The starting design is a nanobody aimed at a TLDc domain-containing protein from bdelloid rotifers. It sits on a surface made mostly of loops, with CDR1, CDR2 and CDR3 all touching the target. Every structure and every verdict on binding here comes from computation, not from experiment.

Target sequence: MTIIKSAKKFIFGGCTSVSWSLDCGPKKDTQVFLFTLTNPHNIPPTKYPINPAKTLNAVYHFYAHGPNFGDNADIYVTTNSNKTDQFPRSFTKFPISYMDTTGQGDKTFTGERDFTTCDIEVFKLAN

Starting nanobody: QVQLQESGGGLVQAGGSLRLSCAASGRSSFIYRMAWFRQTPGKEREFVAAINVYTDRTLYADSVKGRLTISRGNAKNTVSLQMNVLKPDDTAVYYCAAESMRTPEEYAYWGQGTQVTVSS

Structure prediction before any mutation:
Amino acid sequence: MTIIKSAKKFIFGGCTSVSWSLDCGPKKDTQVFLFTLTNPHNIPPTKYPINPAKTLNAVYHFYAHGPNFGDNADIYVTTNSNKTDQFPRSFTKFPISYMDTTGQGDKTFTGERDFTTCDIEVFKLAN
Amino acid sequence: QVQLQESGGGLVQAGGSLRLSCAASGRSSFIYRMAWFRQTPGKEREFVAAINVYTDRTLYADSVKGRLTISRGNAKNTVSLQMNVLKPDDTAVYYCAAESMRTPEEYAYWGQGTQVTVSS
């Protein structure tokens, strides 16, 4: 499970069954979902499941990059996403591979298409 | 692999305008950020402007704010640099650079550069 907190304090992420690796490229996952816990739209916590037709590109493993979900990319987080400059380095093109069940499009996670992160936590699910 | 090709450089008089263009080709579908840098002889290459090609968010060096404008071009994977009120100090080789979601480097791809010369 990957939990992302934006600089504006919105909390969202993704839960994948695929362990993160240095083997760069797309990874298949049929059980992955994105989620919002807090968001700018006053919508209760929501899961955004993978589109069953797009499971081959559910997550991307990029060498030396942060967590990435979807094909080119529903959520893209860089290794330097916590820099406080005028040019946020993380962004979302949601929905691409994941289903937008609330209709907020690329504003779903933070209210904007790009964002700065202040915390990223990655949890390995217990067997 | 990505190739970047600049165009639109040349000689212009001070106070004039010039429009540079950069086109990305090859495996360019993962390019998300494009930028312009410039270099004068004897100096380090300096940042000029950048754009996120998905969000249109831009960033400018302080030395060029209000005079230079980066934008997406009409063609896919193309960016432009509109240069207005040019000064002799803007004389440099201008390089297009790109950042890919597929590489670890911030700017992994570079063009060969285009000369801009501003005469007084």

Residues are numbered sequentially along each chain, not by an antibody scheme. The binder's Tyr32, Tyr54 and Met101 gather around the target's Phe91, while its Arg33, Ala50, Asn52, Arg57 and Leu59 surround the target's Phe87. Salt bridges link binder Arg57 to target Glu112 and Asp114, and binder Glu106 to target Arg89, which also lies near the binder's Arg33. This design is the first lead, and each trial mutates the binder that leads at the time.

## Trial 1: Position 54 in CDR2

Tyr54→His leaves predicted binding essentially unchanged. The tyrosine rests against the target's Phe91 and Lys93, hydrogen bonds to its Asn72 and makes a backbone hydrogen bond with its Arg113. Histidine keeps the packing and gives up those bonds, which suggests that a ring in this spot matters more than the polar contacts. The starting design remains the current lead.

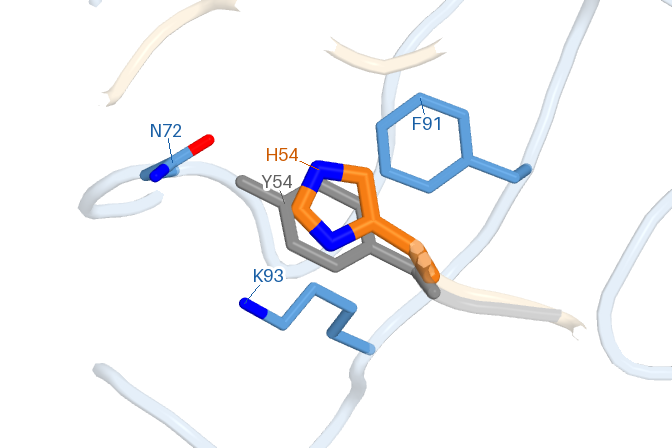
Tyr54→His beside Asn72, Phe91 and Lys93, with the old side chain in gray, the new one in orange and target residues in blue. Dashes in these pictures mark polar contacts in a single prediction; some don't hold up in repeat predictions, and the text doesn't count them.

## Trial 2: Two threonines

Thr55→Asp/Thr103→Ser is predicted to bind far worse and is dropped. In the current lead, Thr55 lies against the target's Arg113 and hydrogen bonds to its Asp114, while Thr103 makes a backbone hydrogen bond with target His65. The variant cannot be placed reliably, so its contacts are unknown. Repulsion between the new aspartate and Asp114 is a plausible cause, but the two mutations are not tested apart.

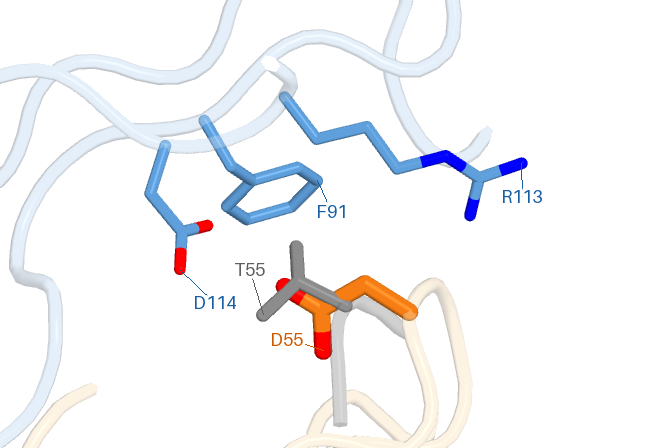
Thr55→Asp with the target's Phe91, Arg113 and Asp114.

## Trial 3: Position 102 in CDR3

With Arg102→His, predicted affinity stays about level. Arginine touches the target's Phe62, and histidine reaches both that ring and nearby Tyr60. The binder's Phe30 also picks up contact with Phe62. The extra packing brings no clear benefit, and the current lead keeps its arginine.

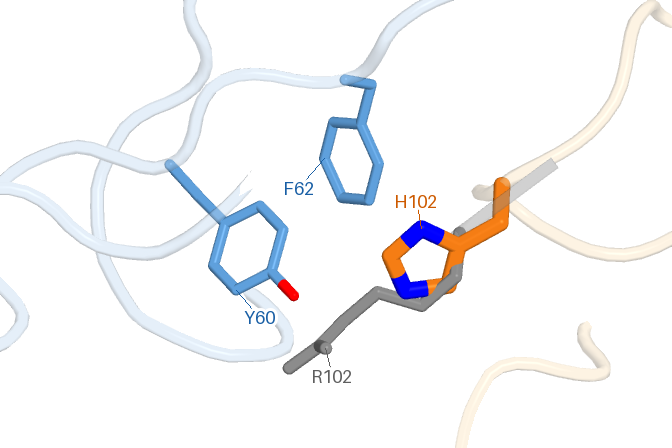
Arg102→His next to the target's Tyr60 and Phe62.

## Trial 4: Positions 33 and 101

Arg33→Leu/Met101→Phe is predicted to diminish binding. In the current lead, Arg33 leans on the target's Phe87, and Met101 nestles among its Phe62, Asn72, Tyr76 and Phe91. A rigid ring may fit that space less well than flexible methionine. With no trustworthy model of the complex, though, neither mutation can be singled out, and neither is kept.

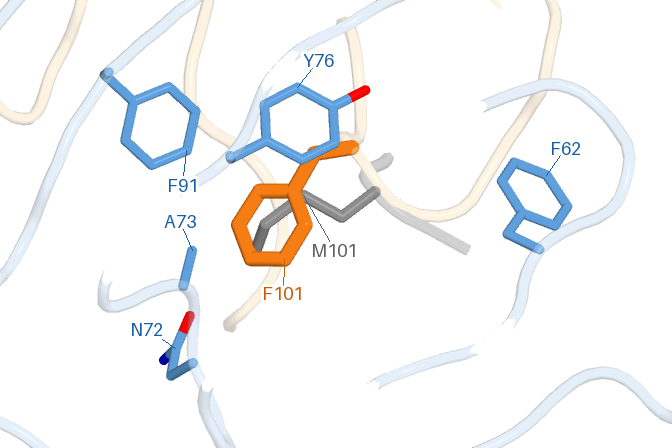
Met101→Phe among the target's Phe62, Asn72, Ala73, Tyr76 and Phe91.

## Trial 5: Phenylalanines in CDR2

Tyr54→Phe/Arg57→Phe is predicted to bind better and becomes the current lead. Phe54 stays against the target's Phe91 and Lys93, trades the hydrogen bond to Asn72 for packing, and makes its backbone hydrogen bond with Lys93 instead of Arg113. Phe57 covers target Phe87, Pro88 and Asp114 as the arginine did, but without the salt bridges. Nearby, the binder's Asn52 gains a hydrogen bond to Asp114, and its Thr55 settles against Phe91 and Asp114.

Burying a charge or a hydroxyl means stripping away its water, so nonpolar rings may suit this partly aromatic surface better. The gain belongs to the pair.

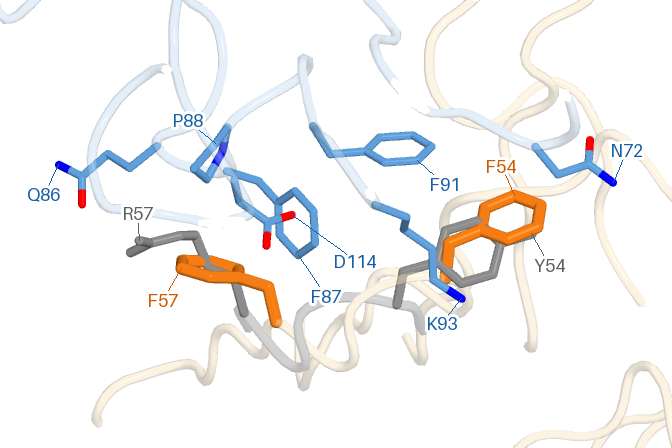
Arg57→Phe and Tyr54→Phe with target residues including Asn72, Phe87, Pro88, Phe91, Lys93 and Asp114.

## Trial 6: Reversing a charge

Arg102→Glu makes no real difference to predicted binding. In the current lead, the arginine only grazes the target's Cys24 and Phe62, and glutamate lies against Phe62. Since arginine, histidine and glutamate fare alike, charge seems to count for little at this position. The current lead stands.

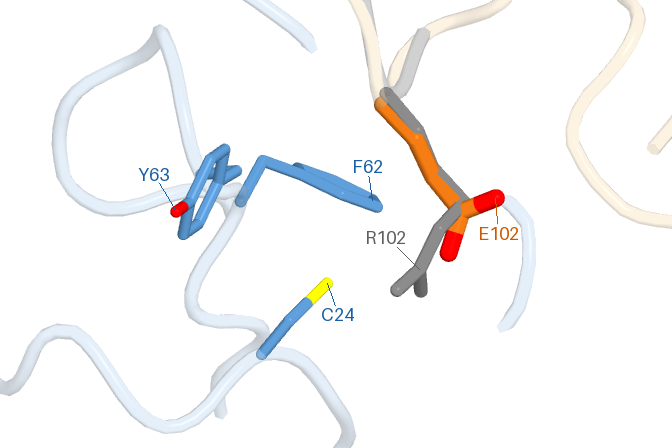
Arg102→Glu near the target's Cys24, Phe62 and Tyr63.

## Trial 7: Position 29 in CDR1

With Ser29→Arg, predicted affinity rises. The serine has no consistent partner in the current lead, whereas arginine forms a salt bridge with the target's Asp71. The longer, positive side chain probably helps by reaching an acid that serine cannot, at no cost to other contacts. Arg29 is carried forward.

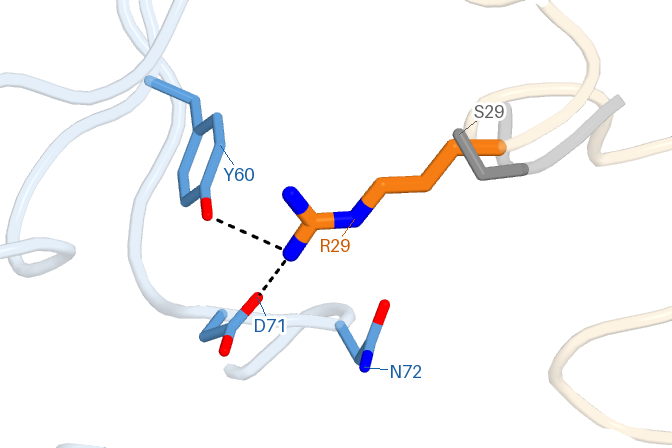
Ser29→Arg with the target's Tyr60, Asp71 and Asn72.

## Trial 8: Two arginines

Arg33→Ile/Arg102→Glu is predicted to boost binding, and both mutations join the current lead. Arg33 touches the target's Phe87 but holds a positive charge close to its Arg89. Isoleucine packs against both. Arg89 also gains contact with the binder's Glu99 and, through its backbone, a hydrogen bond with the binder's Tyr32. Glu102 again rests on target Phe62.

Arg102→Glu alone is neutral in trial 6, so removing the like-charge repulsion at position 33 is the likelier explanation, although Ile33 is not tested by itself.

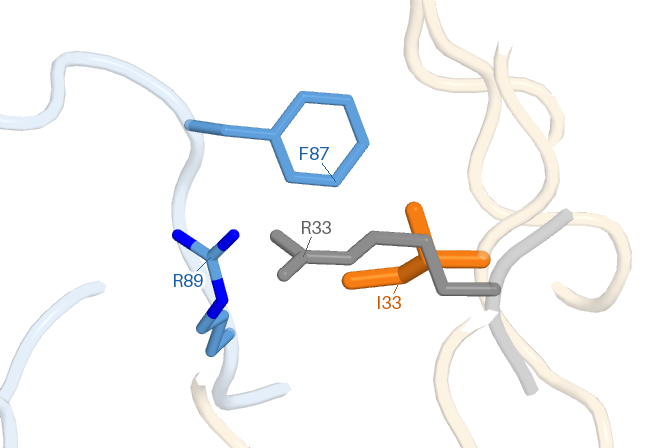
Arg33→Ile beside the target's Phe87 and Arg89.

## Trial 9: Three aliphatic substitutions

After Tyr32→Leu/Leu59→Val/Met101→Leu, predicted affinity falls, so the current lead is retained. Leu32 still meets the target's Tyr76 and Phe91 but has no hydroxyl to bond with the backbone of Arg89. Val59 keeps target Phe87 and loses Gln86, while Leu101 keeps target Phe62 and Tyr76 and loses Phe91. The hydrogen bond from binder Asn52 to target Asp114 also disappears. Several small losses may add up, and their shares cannot be separated.

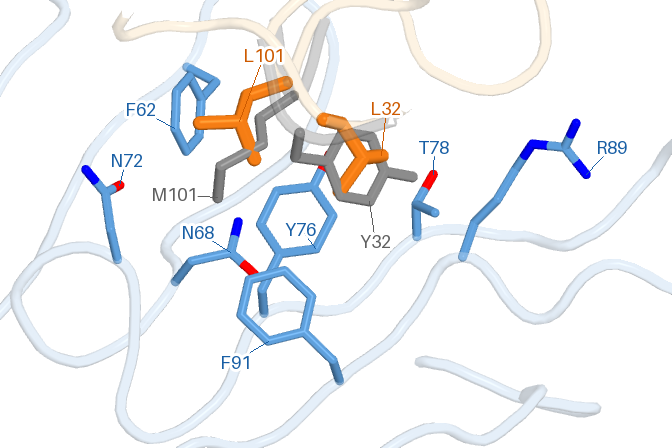
Met101→Leu and Tyr32→Leu with target residues including Phe62, Tyr76, Arg89 and Phe91.

## Trial 10: A hydroxyl and a charge

For Tyr32→Phe/Glu105→Gln, predicted binding is about the same, and the pair is not adopted. Phe32 loses the hydrogen bond to the target's Arg89 backbone but packs against that residue, as well as Tyr76 and Phe91. In the current lead, Glu105 hydrogen bonds to target Thr78, Asn80 and Ser81, whereas glutamine makes no lasting contact. These polar interactions may be worth little overall, perhaps because water satisfies the same groups nearly as well.

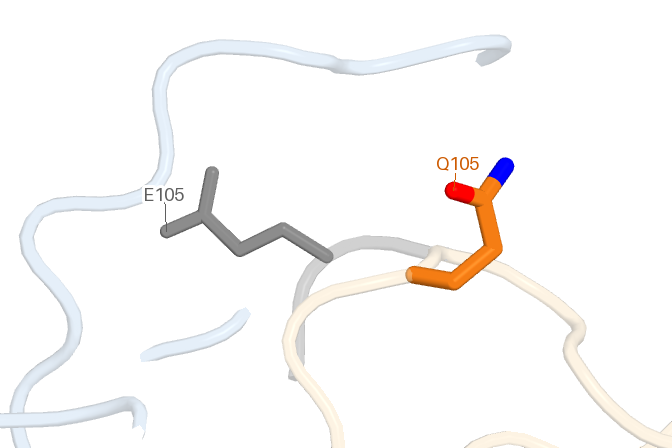
Glu105→Gln, with the old binder laid onto the new pose and no target residue close enough to draw.

## Trial 11: Position 30 in CDR1

Phe30→Tyr is predicted to bind about as well as the current lead, which stays in place. Either ring lies against the target's Tyr60 and Phe62, though tyrosine loses the contact with Asn72. The added hydroxyl finds no hydrogen bond on the target, so the shared ring appears to be what counts.

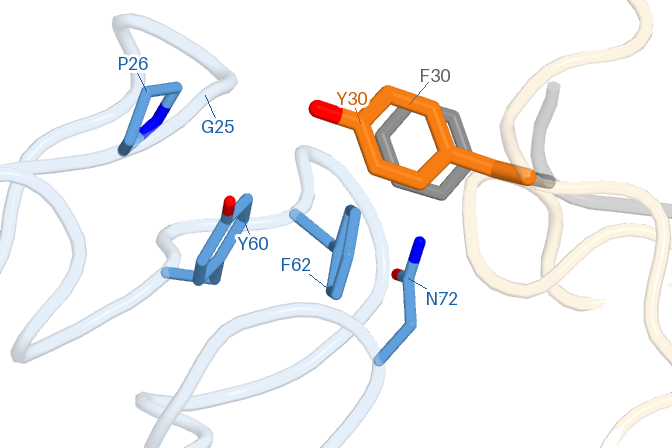
Phe30→Tyr near the target's Gly25, Pro26, Tyr60, Phe62 and Asn72.

## Trial 12: Position 52 in CDR2

With Asn52→Leu, predicted affinity decreases sharply. Asparagine touches the target's Phe87 while hydrogen bonding to its Asp114. Leucine keeps Phe87 and adds Phe91, but cannot make the bond. The disturbance spreads: binder Tyr32 loses its hold on target Tyr76 and the Arg89 backbone, and binder Leu59 loses target Gln86.

New contacts elsewhere do not compensate. A likely reading is that Asp114 needs a polar partner here, and that leucine also nudges the surrounding residues out of position. Asn52 stays.

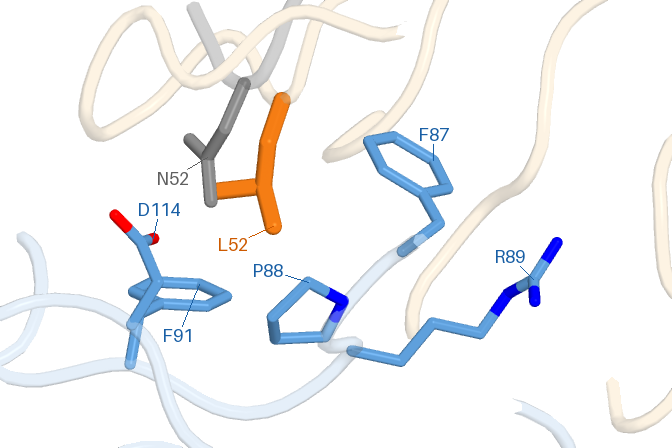
Asn52→Leu with the target's Phe87, Pro88, Arg89, Phe91 and Asp114.

## Trial 13: Positions 102 and 104

Glu102→Asp/Pro104→Leu leaves predicted affinity roughly where it was. Aspartate touches the target's Phe62 just as glutamate does. Leucine moves to target Ala64, whereas proline sits against His65 and Thr78. Elsewhere in CDR3, Glu99 and Thr103 gain hydrogen bonds while Glu105 loses some. The loop seems to exchange one set of contacts for a comparable one, and the current lead is unaltered.

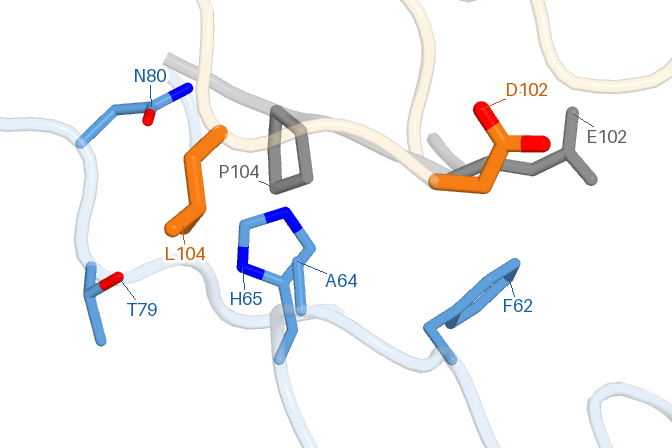
Pro104→Leu and Glu102→Asp near the target's Phe62, Ala64, His65, Thr79 and Asn80, with the old binder laid onto the new pose.

## Trial 14: Removing a methyl group

Ala50→Gly has little effect on predicted binding. Alanine's methyl group meets the target's Phe87, which glycine only brushes, and the binder's Phe47 gains contact with target Asp85. With other binder side chains already around Phe87, the methyl is apparently dispensable. Nothing is gained by removing it, so Ala50 remains.

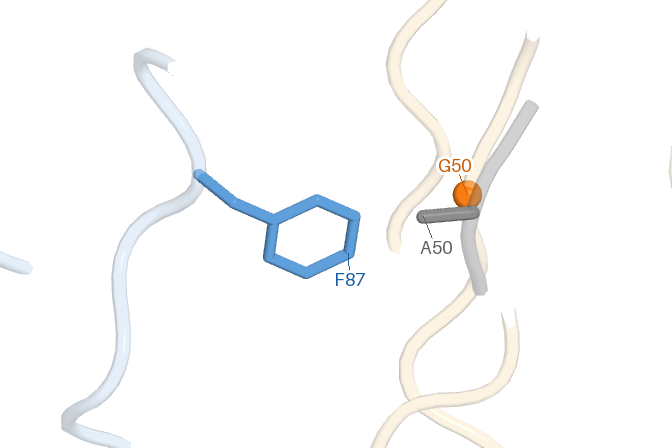
Ala50→Gly beside the target's Phe87.

## Trial 15: Acids in place of rings

Tyr32→Asp/Phe57→Glu greatly reduces predicted binding and is discarded. In the current lead, Tyr32 lies against the target's Tyr76 and Phe91, and Phe57 covers its Phe87, Pro88 and Asp114. No dependable pose emerges for the variant. Presumably the acids are poor substitutes for rings on these surfaces, and Glu57 may also repel Asp114, but either mutation could account for most of the loss.

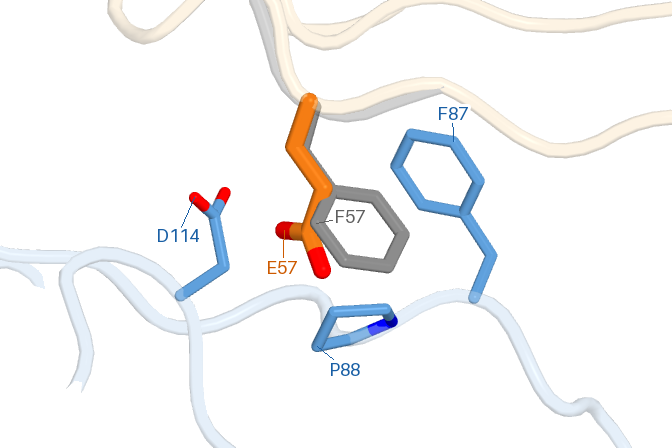
Phe57→Glu with the target's Phe87, Pro88 and Asp114, the variant laid onto the earlier design's pose.

## Trial 16: Three changes along CDR3

With Ser100→Thr/Glu105→Gly/Ala108→Leu, predicted binding is improved, and all three enter the current lead. Positions 100 and 108 have no stable contact with the target before or after. Gly105 gives up glutamate's hydrogen bonds to target Thr78, Asn80 and Ser81 and makes a backbone hydrogen bond with Asn82. The binder's Pro104 adds one with Asn80, and its framework residues Phe37 and Phe47 meet target Thr84 and Asp85, respectively.

Small, flexible glycine may let the loop settle closer. The other two mutations could also be shaping CDR3, so none earns the credit alone.

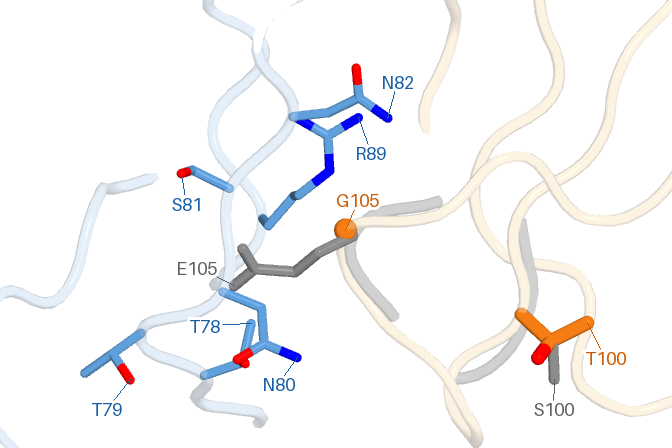
Glu105→Gly and Ser100→Thr with the target's Thr78, Thr79, Asn80, Ser81, Asn82 and Arg89.

## Trial 17: Position 57 in CDR2

Phe57→Leu is predicted to bind worse, so phenylalanine stays. Leucine touches the same target residues, Phe87, Pro88 and Asp114, although the binder's Glu99 no longer packs against target Arg89. The contacts at position 57 do not explain the loss. A broad, flat ring may simply cover this surface more fully than a branched chain.

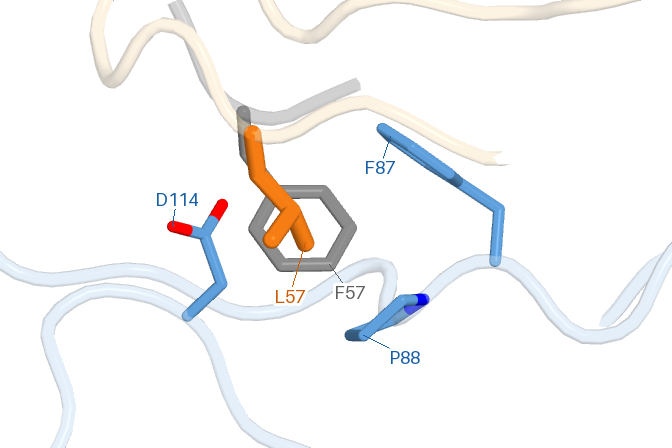
Phe57→Leu against the target's Phe87, Pro88 and Asp114.

## What this target wants

The best design overall comes from trial 16. It carries Ser29→Arg/Arg33→Ile/Tyr54→Phe/Arg57→Phe/Ser100→Thr/Arg102→Glu/Glu105→Gly/Ala108→Leu, has a confidently modelled interface and is predicted to bind far better than the start.

Final nanobody: QVQLQESGGGLVQAGGSLRLSCAASGRSRFIYIMAWFRQTPGKEREFVAAINVFTDFTLYADSVKGRLTISRGNAKNTVSLQMNVLKPDDTAVYYCAAETMETPGEYLYWGQGTQVTVSS

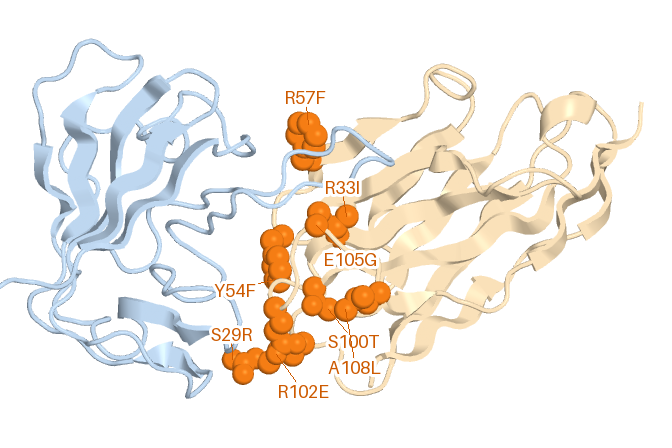
The whole final complex, with the target in pale blue, the binder in pale orange and side chains that differ from the start as orange spheres.

The predictions favor a binder that covers the target's aromatic residues with rings and other nonpolar side chains. Binder Phe57 and Ile33 do this at target Phe87, with phenylalanine preferred to leucine at 57. Rings at binder positions 32 and 54, together with Met101, cover target Phe91, and a ring at 30 meets target Tyr60 and Phe62. Within this packing, binder Asn52 and Thr55 are worth keeping as neutral hydrogen-bond partners for target Asp114, with the clearest evidence for Asn52.

Around that core, the predictions favor an uncharged residue at 33 and the CDR3 combination of Thr100, Gly105 and Leu108. They also favor arginine at 29, although its salt bridge to target Asp71 is not a steady feature of the final model. Position 102 accepts either charge.

The changes to avoid are leucine at 52 or 57 and, on the weaker evidence of combined mutations, acids at 32, 55 or 57 and replacements for Met101.